Q: What chemical problem does this site pose for a binder?

A: The target is a bacterial molybdopterin synthase sulfur carrier subunit. Its site mixes greasy leucine, methionine and proline side chains with charged groups and exposed backbone, spread over loops, strands and a helix. A binder has to cover the former without leaving polar groups buried and unpaired. All structures and outcomes here are model predictions, and none comes from an experiment.

Q: The binder is a nanobody, and both chains are numbered sequentially, without an antibody numbering scheme.

Target: MNGPDGLMLVTVKFLASYAEQVGEDEVDLMLPPSSTVADLLDQLRQRFPRWGKMVDQPLVARNLEYVRPEQVLEDGDEVAFFPPVSGG

Starting design: QVQLVESGGGLVQAGGSLRLSCAASGFIYGDQATGWYRQAPGKEREFVAAIFSIGGITYYADSVKGRFTISRDNAKNTVYLQMNSLKPEDTAVYYCAVISTLGRRSSRLYAYWGQGTQVTVSS

In silico complex, binder last:
């Protein structure tokens, strides 16, 4: 699904414990074009403040490939957030 | 139900200025962006500018950057588009829209549109 002209629509998936913390396993988010993963994360923290206070350095996959926060997003991207694996 | 009313359009000479207003009635729940779009005769509607409720982020089409400024007065529930250095190419009907920025399973994305206000820039 694509966003309206001048906006960018991304599908966000919350995996593992993040889904329970957010209360959704999937949401759609409108962003300005050329927004990065970091910009997306900032928006998600503000919209889901309980999760935003808990989340620290999530793993992020864009279209099934792990990416860094600087990755520029494109309209129609699917972005998944995973908790990092805790080492004992 | 949200109703949007644009005002401030009119006839202006090239190089002039106008300020458009988009007043929203009713209460809008959730995160949203308010955008301005324009449609010239025989052309498709195109994006002009948007302001997001979260963070106050603004974004402009390349054709209007540096000339137009979008802003919001939360107390009046009104979004403004200050249009400076107007060109004949800016002639169009200008529409405001309130567009949801977060879609969930229980609350789908939505858009509300105004009826439009005519801007005519003569050379």
């Amino acid at each position: 699904m694509n966003g309206p002209d001048g906006l960018m629509l991304v599908t966000v998936k919350f995996l593992a414990s993040y889904a329970e913390q957010v209360g959704e396993d999937e949401v759609d988010l409108m962003l300005p074009p050329s927004s990065t993963v970091a910009d997306l994360l900032d928006q998600l923290r503000q919209r889901f403040p309980r999760w935003g206070k808990m989340v620290d350095q999530p793993l992020v996959a864009r279209n099934l490939e792990y990416v860094r926060p600087e990755q520029v997003l494109e309209d129609g991207d699917e972005v998944a957030f995973f908790p990092p694996v805790s080492g004992g | 139900q949200v109703q949007l009313v644009e005002s401030g359009g009119g006839l202006v000479q090239a190089g002039g200025s106008l300020r458009l207003s988009c007043a929203a009635s009713g209460f809008i729940y959730g995160d949203q962006a308010t955008g301005w779009y324009r449609q010239a005769p025989g052309k498709e509607r195109e994006f002009v500018a948007a302001i997001f409720s979260i963070g106050g982020i603004t974004y402009y089409a390349d054709s209007v950057k540096g000339r137009f400024t979008i802003s919001r007065d939360n107390a009046k529930n009104t979004v403004y588009l200050q249009m400076n250095s107007l060109k004949p190419e800016d002639t169009a009907v200008y529409y405001c829209a309130v567009i949801s920025t977060l879609g969930r399973r229980s609350s789908r994305l939505y858009a509300y549109w105004g009826q439009g206000t005519q801007v005519t820039v003569s050379s």

What does the mutant with F52L and G103D do?

A: Predicted affinity is much lower than for the starting design. The binder's Phe52, in CDR2, lies against the target's Leu7, Leu31 and Pro32, while Gly103 in CDR3 makes a backbone hydrogen bond with the target's Asp28. An aspartate there might repel Asp28, but the mutant cannot be placed reliably, and neither substitution is isolated.

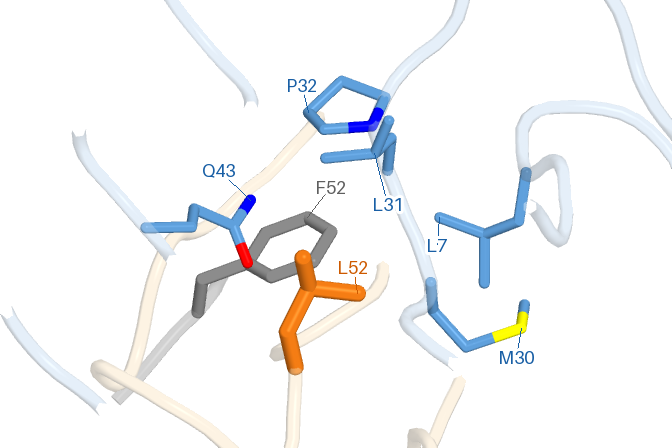
F52L beside the target's Leu7, Leu31 and Pro32, with the old side chain gray, the new one orange and target residues blue. In every panel, a dashed line is a polar contact in that particular model; the discussion ignores those that don't recur across predictions.

Q: What about D31S with S106A?

A: Predicted binding is reduced. Asp31 in CDR1 forms a salt bridge with the target's Arg47, which neutral serine cannot replace. In CDR3, Ser106 has no stable partner and Ala106 only grazes the target's Glu24. The binder shifts, its Thr101 leaving the target's Met30 and its Gln32 bonding to the backbone of Asp28 and Met30.

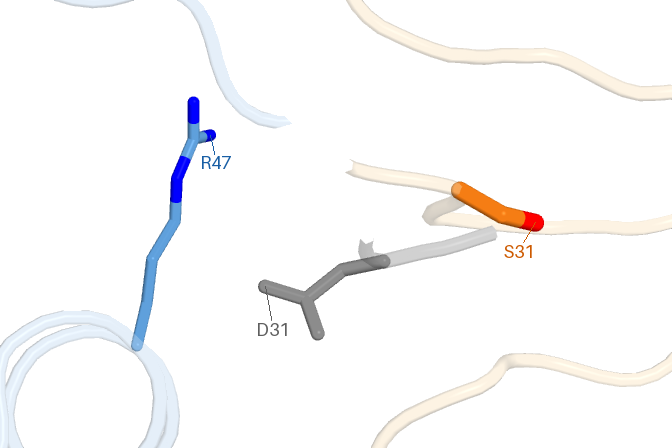
D31S near the target's Arg47.

Q: And D31V with G103S?

A: The pair is predicted to be deleterious. Val31 loses the salt bridge, Ser103 loses the backbone bond to Asp28, and the binder again shifts. Glycine may allow a backbone shape that serine resists, though either substitution could be responsible.

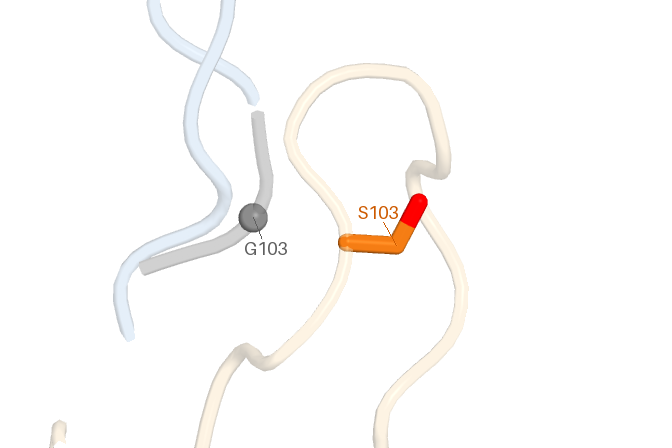
G103S, with the old binder superposed on the new pose and no target residue near enough to show.

Q: How does D31V fare with L102G?

A: Predicted affinity is lower. Leu102 in CDR3 nestles among the target's Val27, Leu29, Arg47 and Phe48, a largely hydrophobic patch that glycine has no side chain to fill. Neither new residue holds a contact, and the pose moves.

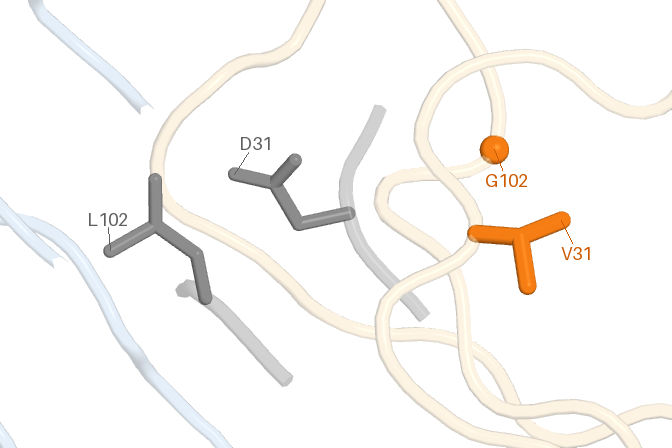
L102G and D31V, with the old binder overlaid on the new pose and no target residue in drawing range.

Q: What happens with L109S alone?

A: It reduces predicted binding. Leu109 in CDR3 rests on the target's Leu9, and small, polar serine gives up that contact. The binder's Ile99 also loses the target's Leu7, suggesting that bulk at 109 supports neighboring packing.

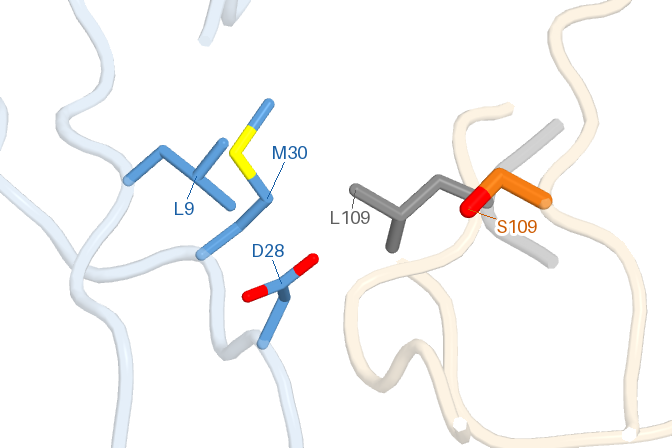
L109S near the target's Leu9, Asp28 and Met30.

Q: What about D31F with F52Y?

A: Predicted binding is greatly reduced. Phe31 removes the charge facing Arg47, and Tyr52 adds a hydroxyl to a ring that lies among Leu7, Leu31 and Pro32. Either could be costly, but the modelled pose is too uncertain to say.

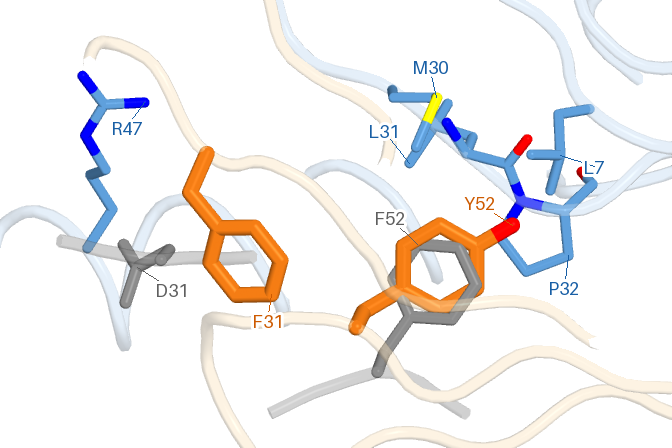
F52Y and D31F with the target's Leu7, Leu31, Pro32 and Arg47.

Q: And L102W?

A: This substitution is predicted to be strongly deleterious. Tryptophan touches the same four target residues as leucine, while the binder's Leu109 loses Leu9. The larger ring may strain the loop, but the contacts do not explain so large a drop.

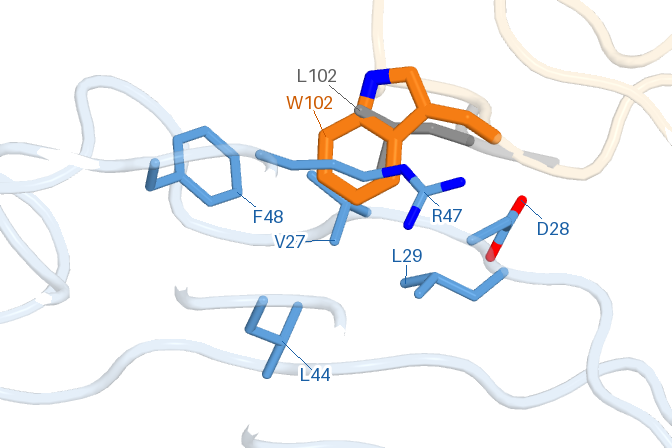
L102W among the target's Val27, Leu29, Arg47 and Phe48.

Q: What does D31S do by itself?

A: Predicted affinity is much lower. The Arg47 salt bridge goes, the binder shifts, Thr101 leaves Met30 and Ile99 leaves Leu7. Asp31 therefore seems to anchor the starting pose. The penalty is smaller when S106A accompanies it, for no reason evident in the contacts.

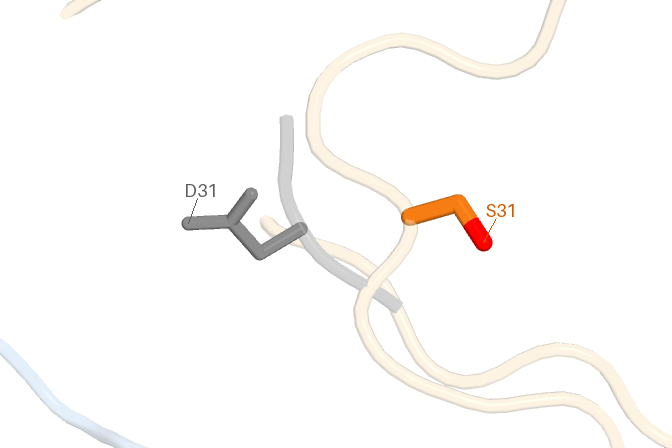
D31S, with the old binder superposed on the new pose and no target residue close enough to appear.

Q: How about L102R?

A: Predicted binding is reduced. Arginine brings positive charge to a greasy patch bordered by the target's Arg47, and finds no stable contact. The pose shifts and Asp31 loses its salt bridge. Leucine apparently suits this patch in both size and polarity, so the starting design remains the best design so far.

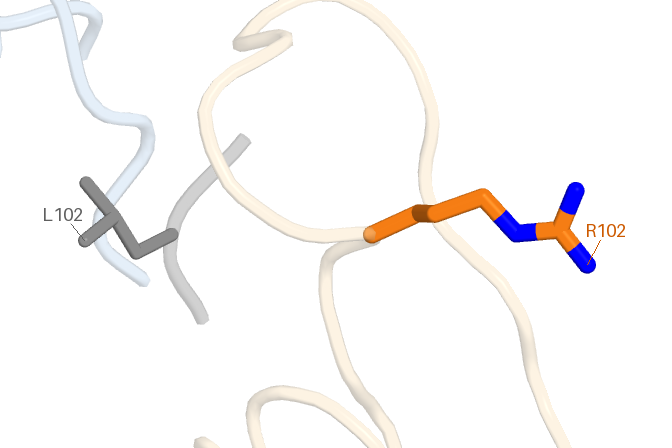
L102R, with the old binder overlaid on the new pose and no target residue nearby to draw.

Q: What do F52I and L109W do together?

A: Predicted affinity is higher, and both carry forward in the best design so far. Ile52 keeps only Pro32 of phenylalanine's partners. Trp109 trades Leu9 for the target's Gly3, Pro4 and Met30, and hydrogen bonds to the backbone of Asn2, as an indole can and leucine's side chain cannot.

The binder shifts, and Gln32 bonds to the backbone of Asp28 and Met30. The Asp31 salt bridge and Thr101's backbone bond are lost, so neither appears essential in this arrangement. Similar shifts occur in mutants with lower predicted affinity, which suggests the new side chains matter, though their shares cannot be separated.

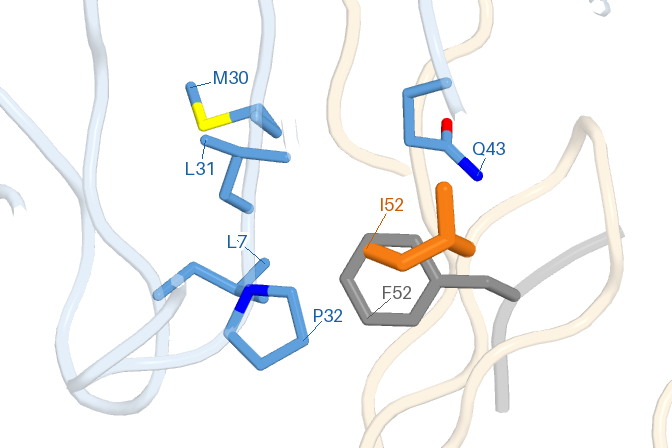
F52I beside the target's Leu7, Leu31 and Pro32.

Q: From that design, what about I57L with W109L?

A: Predicted binding is sharply reduced. In CDR2, Ile57 only brushes the target's Pro32 and Gln43, whereas Leu57 sits against Pro32. Leu109 touches Leu9 and Met30 but gives up Asn2, Gly3 and Pro4, and Gln32 loses its bond to Met30. A new salt bridge from the binder's Arg105 to the target's Glu26 does not compensate. Losing the indole is a plausible cause, but I57L may contribute.

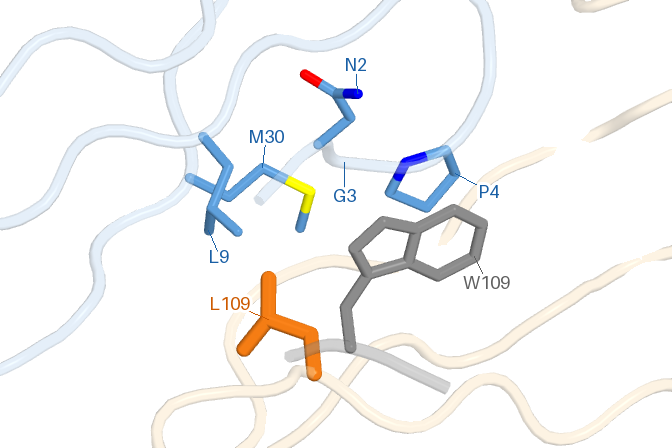
W109L near the target's Asn2, Gly3, Pro4, Leu9 and Met30.

Q: And Q32E with Y59K?

A: The combination is predicted to be highly deleterious. Gln32 in CDR1 bonds to the backbone of Asp28 and Met30, but Glu32 merely skims Met30. Glutamate lacks the amide's hydrogen bond donor and brings negative charge near Asp28. In CDR2, Tyr59 covers the target's Pro32 and Pro33, while lysine keeps only Pro33. Both losses could matter.

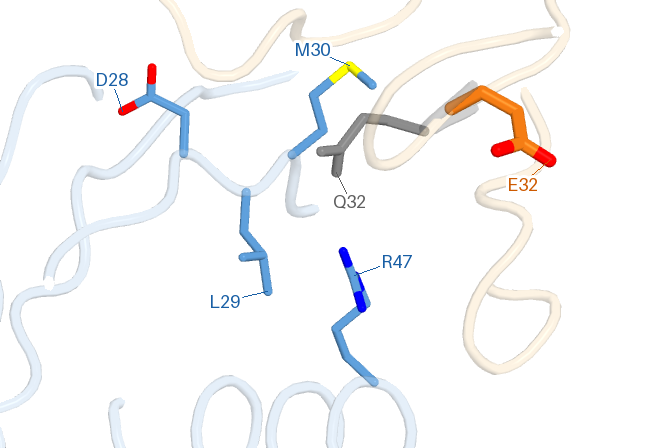
Q32E beside the target's Asp28, Leu29 and Met30.

Q: What does I99Y do?

A: Predicted binding is improved, making this mutant the best design so far. Ile99 in CDR3 touches the target's Pro4 and Met30. Tyrosine keeps both and also reaches Leu7, while Trp109 gains Leu9. The longer, flat side chain probably fills this hydrophobic area more completely.

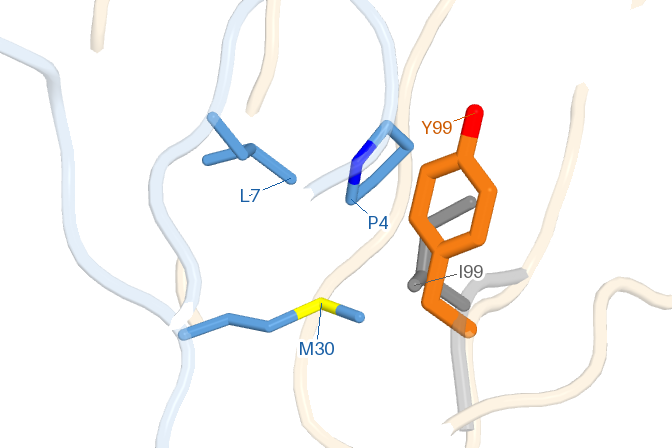
I99Y with the target's Pro4, Leu7 and Met30.

Q: With Tyr99 in place, how does T101F fare?

A: Predicted affinity is lower. Thr101 in CDR3 now only grazes Leu9 and Asp28, and phenylalanine presses against both, plus Met30. However, Gln32 loses both backbone bonds and Trp109 loses Leu9. The ring seems to gain its contacts by displacing more useful ones.

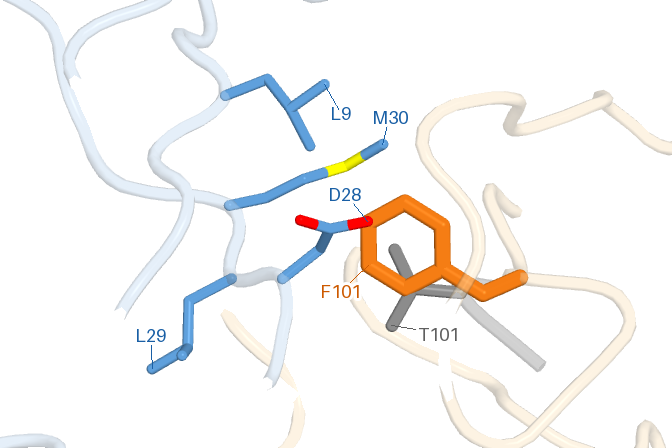
T101F near the target's Leu9, Asp28 and Met30.

Q: What about I54K with Y59M?

A: Together they greatly reduce predicted binding. Ile54 in CDR2 lies against the target's helix at Gln46 and Arg47, and its backbone bonds to Gln43. Lysine might be repelled by Arg47, and methionine removes the ring covering Pro32 and Pro33. No reliable pose emerges, so both explanations are tentative.

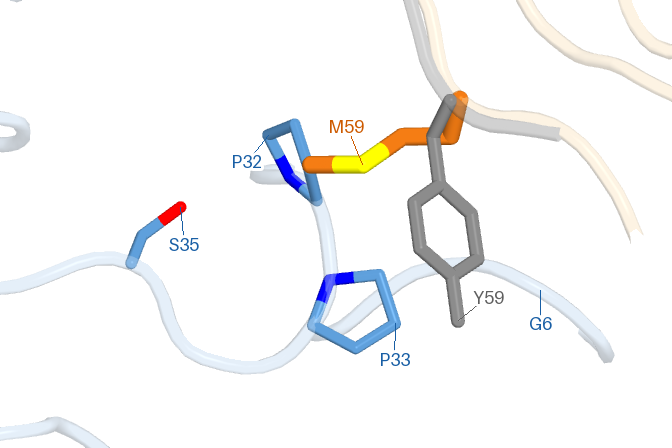
Y59M near the target's Pro32 and Pro33, with the mutant superposed on the earlier design's pose.

Q: And A50G?

A: Predicted affinity is far lower. The methyl of Ala50, in CDR2, touches the target's Leu7, and glycine loses that contact. The binder's Phe47 also comes off the target's Asp5, and Ile57 off Pro32. Glycine may both leave a gap and loosen the backbone supporting these neighbors.

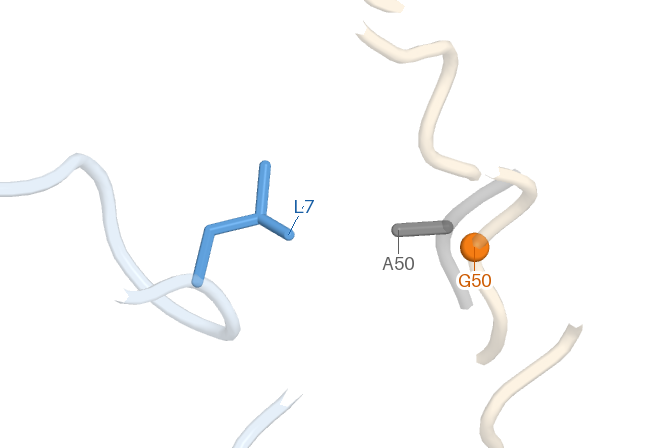
A50G beside the target's Leu7.

Q: What happens with R104P and W109L?

A: Predicted binding is much reduced. Arg104 in CDR3 only brushes the target's Glu24 and Glu26, while proline rests on Glu24 and may stiffen the loop. Leu109 touches Met1, Pro4 and Met30 but loses Gly3, Leu9 and the Asn2 hydrogen bond. Both mutants containing W109L fare poorly, which points toward tryptophan, although each carries a second substitution.

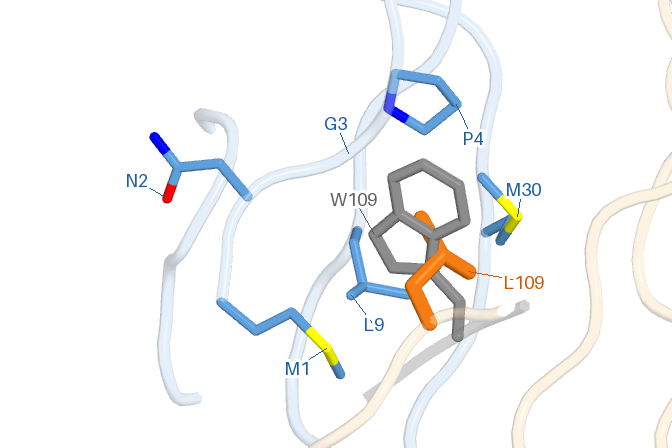
W109L near the target's Met1, Asn2, Gly3, Pro4, Leu9 and Met30.

Q: Which design is best overall?

A: The one carrying F52I, I99Y and L109W. Its predicted affinity is much higher than the starting design's, and its interface is modelled with confidence.

Final design: QVQLVESGGGLVQAGGSLRLSCAASGFIYGDQATGWYRQAPGKEREFVAAIISIGGITYYADSVKGRFTISRDNAKNTVYLQMNSLKPEDTAVYYCAVYSTLGRRSSRWYAYWGQGTQVTVSS

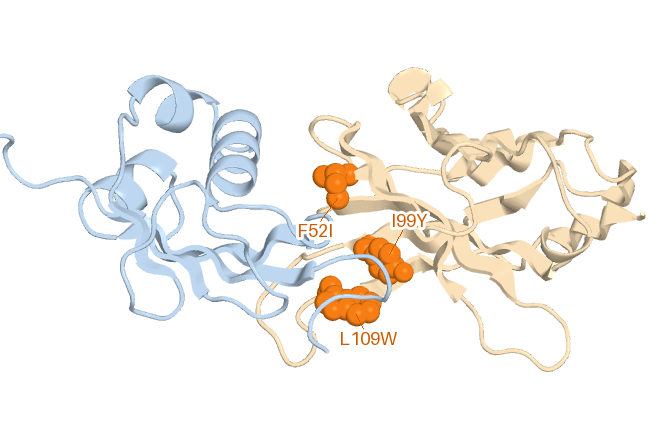
The final complex, with the target pale blue, the binder pale orange and side chains that differ from the start as orange spheres.

Q: What does this target want from a binder?

A: The predictions favor hydrophobic cover of the target's Pro4, Leu7, Leu9 and Met30, supplied by the binder's aromatic Tyr99 and Trp109 and the methyl of Ala50. They also favor hydrogen bonds to exposed target backbone: Trp109 to Asn2, framework Tyr37 to Asp5, and the neutral amide of Gln32 to Asp28 and Met30. The binder's Ile52, Ile57 and Tyr59 give nonpolar cover around Pro32, and Ile54 meets the helix, though none of these is tested alone. Asp31 and Leu102 matter in the starting pose but are not among the final design's main contacts.

The predictions disfavor trimming positions 50 or 109, putting a bulky ring at 101 and, in the starting pose, placing tryptophan or arginine at 102. Less certainly, they disfavor charges at 32, 54 and 59. Added bulk is favored where it fills hydrophobic space and leaves the backbone hydrogen bonds of Gln32 intact.